# Fitting a Minibinder to a Vibrio DUF4440 Protein

A tryptophan, with its broad indole ring, marks the binding site on this DUF4440 domain-containing protein from *Vibrio*. Around it lie aliphatic side chains and acidic residues, which face a helical, 63-residue minibinder. All structures and binding effects described here, however plausible, are computed rather than measured.

Target sequence: MTNLDLEKLIIEKELSLLTFEVRHSESALKSLLSSEFLEVGASGDYFGLPEVLNELPIQNNWKCHAQDFEFRKLDENIAQLIFRAHITTRDNVVGAYSRRTSIWRLEVDGWKMVYHQGTKVDKFELKP

Starting binder: MSAAQRVAAEFMQERRFRRFERRWARRRARRTGQPEDSPLTDDEIYDLLDQYLADAGFSGAGR

Each design mutates the parent, meaning the best binder so far, and is compared with it.

## Design 1

If p.Arg16Met/p.Tyr46Val/p.Arg63Lys is tested, it should come out far behind the parent. In the parent, Arg16 of helix 2 rests against target Phe47 and Glu55, Tyr46 of helix 3 meets target Asn92, and the terminal Arg63 lies near the like-charged target Arg23. The variant cannot be placed reliably, and no single mutation can be blamed.

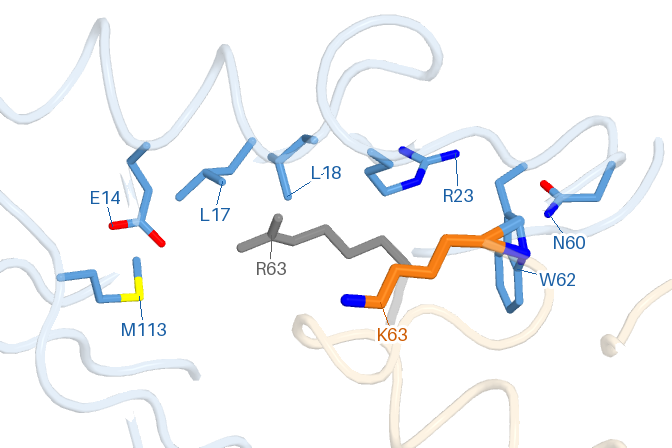
The p.Arg63Lys site near target Leu18, Arg23 and Trp62, with the old side chain gray, the new one orange and target residues blue. Dashes in these pictures mark polar contacts in a single prediction; a bond that most other predictions lack is treated as absent in the text.

## Design 2

For p.Arg19Lys, predicted binding is lower. Binder Arg19, in helix 2, forms salt bridges with target Asp45 and Glu55. Lysine keeps the charge, yet the binding mode becomes uncertain, suggesting that arginine's reach and broad guanidinium group matter.

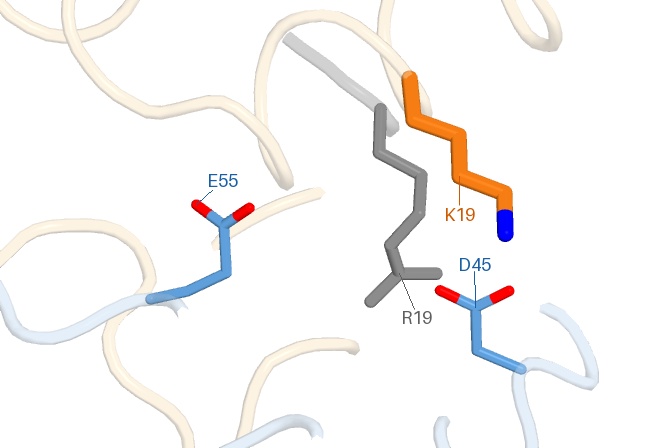
The p.Arg19Lys site with target Asp45 and Glu55.

## Design 3

The binder carrying p.Phe58Ile is predicted to underperform the parent. Phe58, in the binder's terminal loop, nestles among target Glu14, Leu18, Phe83, Arg100 and His116, and its backbone hydrogen-bonds to His116. Isoleucine yields no dependable arrangement; in this parent, the smaller, branched side chain may be unable to stand in for the ring.

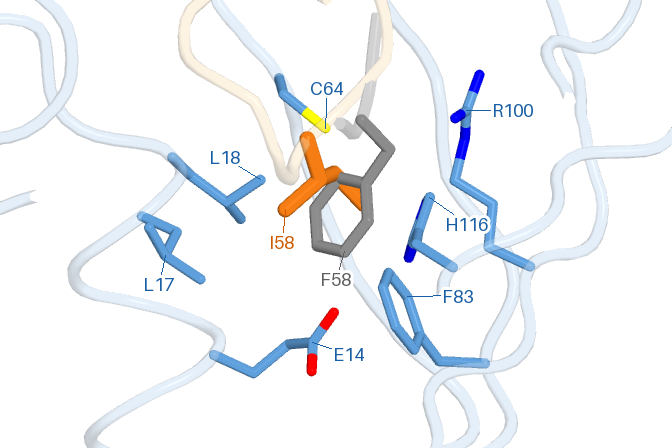
The p.Phe58Ile site with target Leu18, Phe83, Arg100 and His116.

## Design 4

Grafting p.Phe11His/p.Glu14Gln/p.Ala61Gly onto the parent greatly loosens its modelled grip. Binder Phe11, in helix 1, lies against target Asn61, Trp62 and Thr89. In the following loop, Glu14 hydrogen-bonds to the backbone of target Ile58 and Gln59, while Ala61 in the binder's tail makes only glancing contact. A more polar ring or the lost charge could be responsible, but no clear complex emerges to distinguish them.

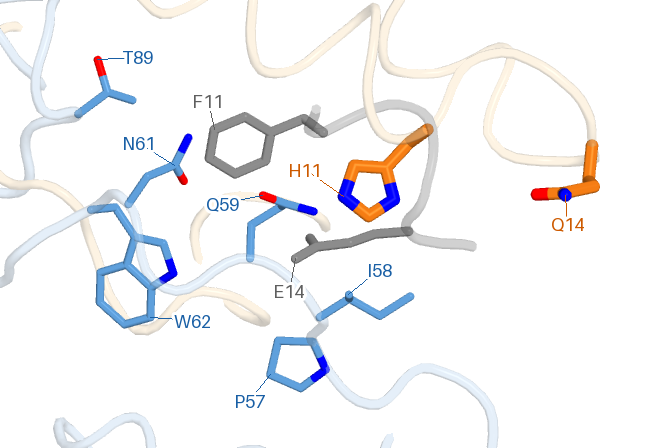
The p.Phe11His and p.Glu14Gln sites, laid onto the parent's pose, with target Ile58, Gln59, Trp62 and Thr89.

## Design 5

With p.Arg16Asn, the binder likely ranks far below the parent, and its placement is unresolved. Short, neutral asparagine probably cannot reproduce arginine's contacts with target Phe47 and Glu55. Position 16 is therefore sensitive on its own, and may also have contributed to the result of design 1.

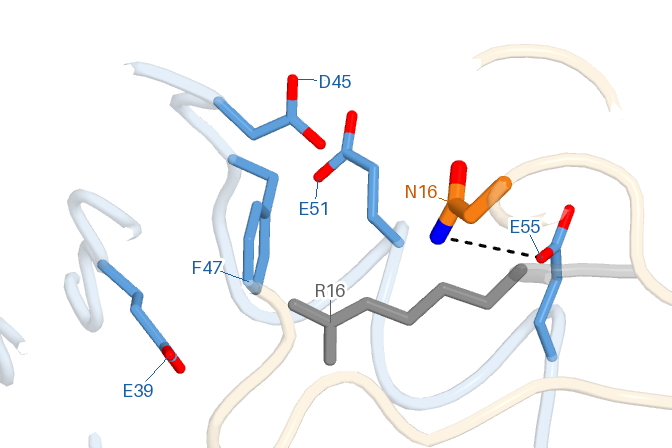
The p.Arg16Asn site with target Phe47, Glu51 and Glu55.

## Design 6

If p.Leu53Ile is tested, it should fall behind the parent. Leu53, in helix 3, sits against target Ile87 and Thr88; isoleucine keeps Ile87 but exchanges Thr88 for Thr89. Elsewhere, binder Val7 loses target Thr89 and Asp91, and binder Arg23 loses its packing against target Asp45. Moving the branch closer to the backbone may shift how the helices are seated.

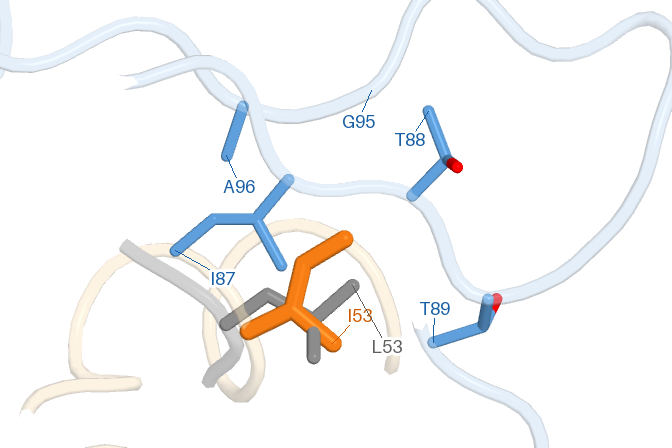
The p.Leu53Ile site with target Ile87, Thr88 and Thr89.

## Design 7

For p.Val7Gln/p.Arg15His/p.Ser59Asn, computed binding is much lower. In the parent, Val7 of helix 1 touches target Thr89 and Asp91, Arg15 of helix 2 hydrogen-bonds to target Asn54, and loop residue Ser59 hydrogen-bonds to target Glu39. These separate attachment points change together, and without a trustworthy model their effects cannot be untangled.

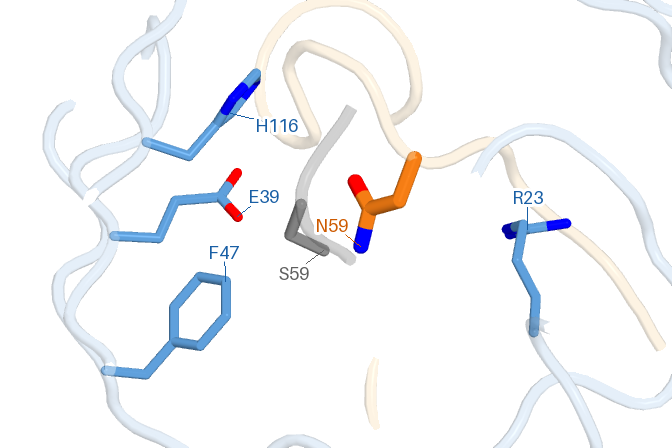
The p.Ser59Asn site, laid onto the parent's pose, with target Glu39, Phe47 and His116.

## Design 8

The binder carrying p.Phe11Trp/p.Ala54Phe/p.Gly57Phe is expected to underperform the parent by a wide margin. The mutations enlarge the ring beside target Trp62 and add rings where helix 3 runs into the terminal loop. There, the parent's Ala54 backbone hydrogen-bonds to target Arg100, which binder Gly57 just grazes. Crowding is a reasonable guess, although the variant has no well-defined placement.

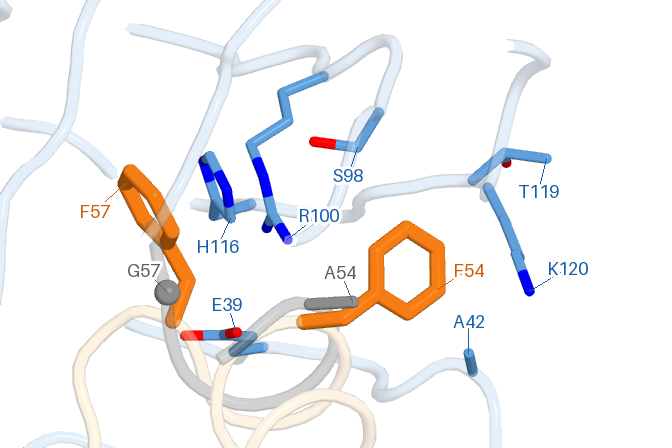
The p.Ala54Phe and p.Gly57Phe sites with target Ala42, Arg100, His116 and Lys120.

## Design 9

Grafting p.Glu14Asp onto the parent improves its predicted grip. The shorter acid keeps the hydrogen bonds to the backbone of target Ile58 and Gln59 and gains one to target Asn61, which binder Glu10 gives up. Binder Tyr46 also moves from target Asn92 to Val94. Aspartate probably suits the spacing of the target loop around Gln59 better, and this design becomes the parent.

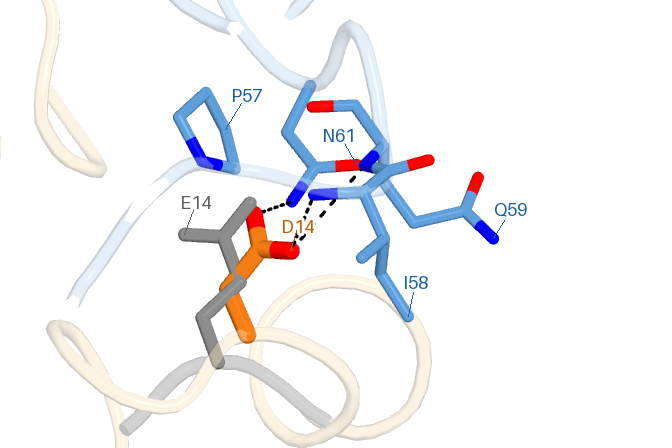
The p.Glu14Asp site with target Pro57, Ile58, Gln59 and Asn61.

## Design 10

With p.Arg63Tyr, the binder likely ranks alongside the parent. The terminal arginine only brushes target Arg23, Glu39 and Trp62, and tyrosine is similarly loose near target Glu39, Phe47, Val52 and Glu55. Neither appears to anchor the tail here, and the parent keeps Arg63.

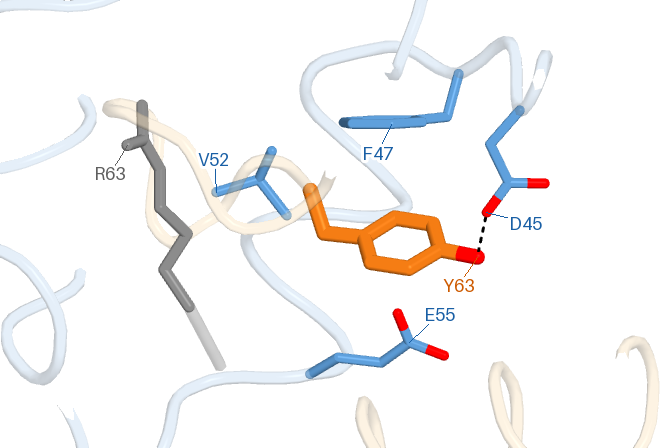
The p.Arg63Tyr site, with the old binder laid onto the new pose, near target Phe47, Val52 and Glu55.

## Design 11

If p.Ala4Val is tested, it should come out ahead of the parent. Ala4, early in helix 1, has no lasting contact, and valine only skims target Val93 and Val94. However, binder Ala3 and Val7 now settle against target Val93, so the benefit may be indirect, through better seating on this nonpolar patch. The mutation is carried forward, although binder Arg19 loses its salt bridge to target Asp45 and binder Phe58 loses target Phe83.

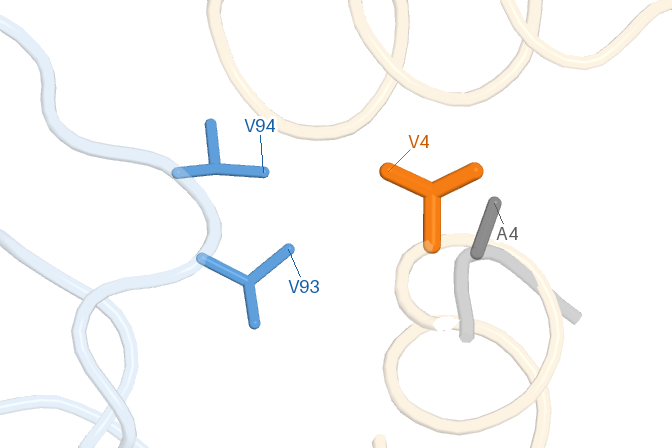
The p.Ala4Val site with target Val93 and Val94.

## Design 12

For p.Phe11Pro/p.Gln13Glu/p.Ala61Val, predicted binding is far lower. Proline removes the ring that meets target Asn61, Trp62 and Thr89, and tends to break helices. Glutamate puts a charge where Gln13, also in helix 1, hydrogen-bonds to target Gln59, while valine enlarges a lightly engaged tail residue. Proline is the natural suspect, but it is not isolated and the complex is too uncertain to inspect.

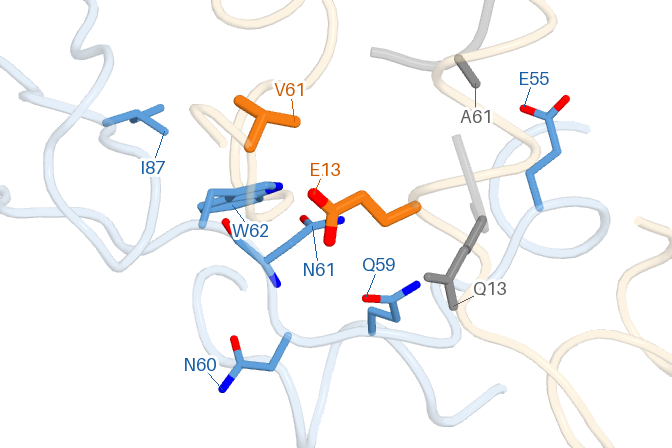
The p.Gln13Glu and p.Ala61Val sites, laid onto the parent's pose, with target Glu55, Gln59 and Trp62.

## Design 13

The binder carrying p.Asp55Asn/p.Phe58Ile/p.Ser59Gly is predicted to outperform the parent. In helix 3, Asn55 preserves aspartate's hydrogen bonds to target Ala42 and Ser43 while removing a negative charge near target Asp45. Binder Ile58 keeps the ring's contacts with target Leu17, Met113 and His116, but trades Glu14 and Leu18 for Leu33 and Phe37. Binder Gly59 gives up serine's contact with target Phe47, and the backbones of binder residues 58 and 59 now hydrogen-bond to target Glu39.

Isoleucine alone was unfavorable in design 3, so its fit seems to depend on context, perhaps including glycine's flexibility. No mutation earns the credit individually, and all three enter the new parent.

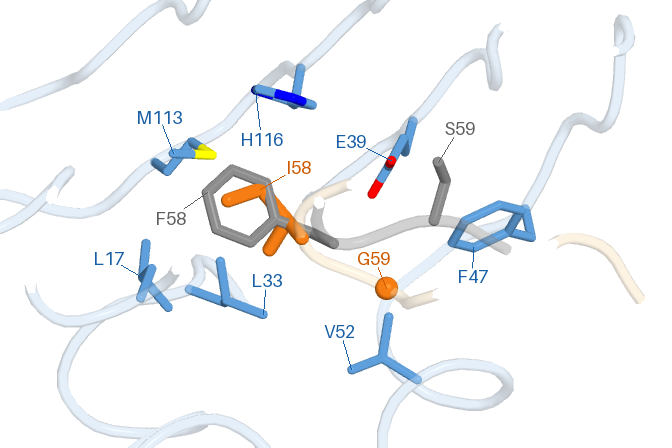
The p.Phe58Ile and p.Ser59Gly sites with target Leu17, Leu33, Glu39, Met113 and His116.

## Design 14

Grafting p.Ala56Leu onto the parent leaves its modelled grip about unchanged. At the end of helix 3, leucine touches target Trp62 and Ile87 just as alanine does. Binder Leu53 loses Trp62, however, and binder Phe20 and Arg63 also lose contacts. The extra bulk may displace as much as it adds, and Ala56 stays.

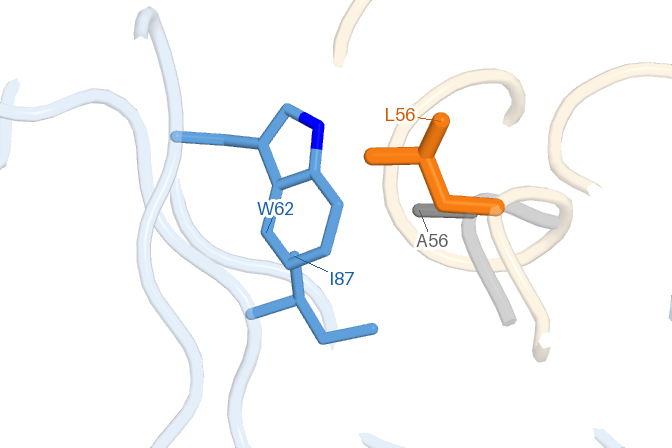
The p.Ala56Leu site with target Trp62 and Ile87.

## Design 15

With p.Arg16Ala/p.Ala56Leu/p.Ala61Ser, the binder likely ranks below the parent. Binder Ala16 still touches target Glu55 but loses arginine's hydrogen bond to its backbone. Binder Leu56 adds a backbone hydrogen bond to target Arg100, and binder Ser61 lightly brushes target Asp45 and Phe47. Since Leu56 alone is neutral and design 5 shows position 16 to be sensitive, losing arginine is the likeliest cause, though not a proven one.

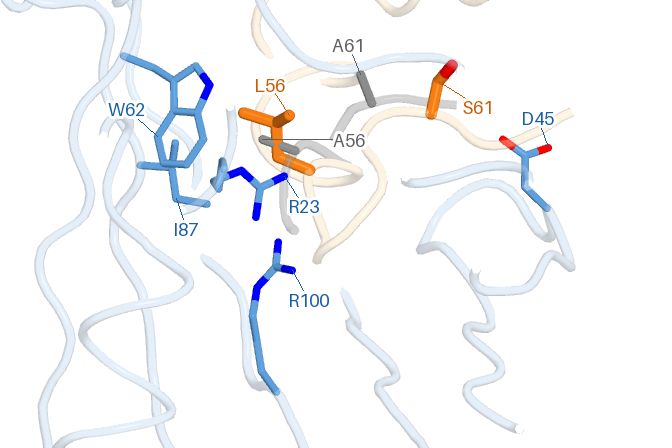
The p.Ala56Leu and p.Ala61Ser sites with target Asp45, Trp62, Ile87 and Arg100.

## Design 16

If p.Asp50Ser is tested, it should come out level with the parent. Asp50, in helix 3, forms a salt bridge with target Lys120. Serine instead hydrogen-bonds to that lysine and to the backbone of target Gly95, which may compensate for the missing charge. The parent retains Asp50.

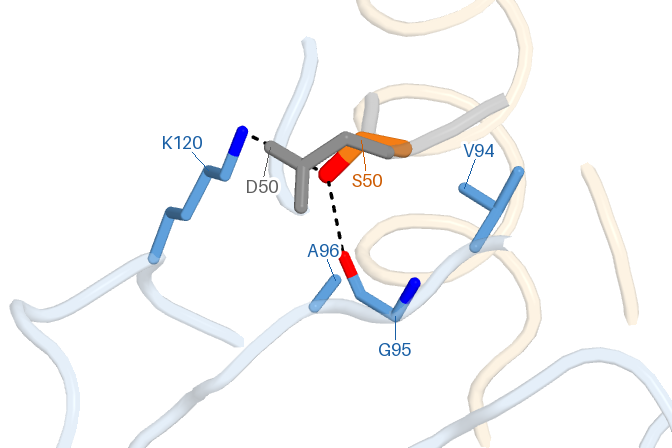
The p.Asp50Ser site with target Gly95 and Lys120.

## What the target asks of a binder

The best binder is design 13, carrying p.Ala4Val/p.Glu14Asp/p.Asp55Asn/p.Phe58Ile/p.Ser59Gly. It is predicted to bind far better than the starting design, with a confidently modelled interface.

Final binder: MSAVQRVAAEFMQDRRFRRFERRWARRRARRTGQPEDSPLTDDEIYDLLDQYLANAGIGGAGR

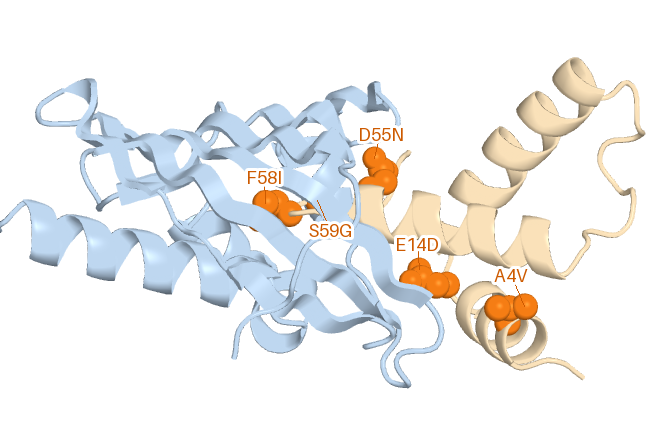
The final complex, with the target pale blue, the binder pale orange and side chains that differ from the start as orange spheres.

The predictions favor nonpolar side chains against the target's Trp62, Ile87, Thr89, Val93 and Val94. The binder supplies these through Val7, Phe11 and Leu53, with Val4 helping at the edge. They also favor arginines at binder positions 16 and 19, facing target Glu55, and a short acid at 14, beside target Asn61. Binder Arg23 pairs with target Asp45, though it is never varied.

Toward the binder's C terminus, the favored combination is neutral Asn55 near the acidic target surface, Ile58 among target Leu17, Leu33, Phe37 and Met113, and Gly59 offering its backbone to target Glu39. Binder positions 50, 56 and 63 tolerate serine, leucine and tyrosine, respectively, without predicted gain.

The predictions argue against shortening Arg16, replacing Arg19 with lysine, putting isoleucine at 53, or introducing Ile58 alone into the starting binder. With less certainty, since these changes occur only in combinations, they also discourage replacing Phe11 or placing large rings at 54 and 57.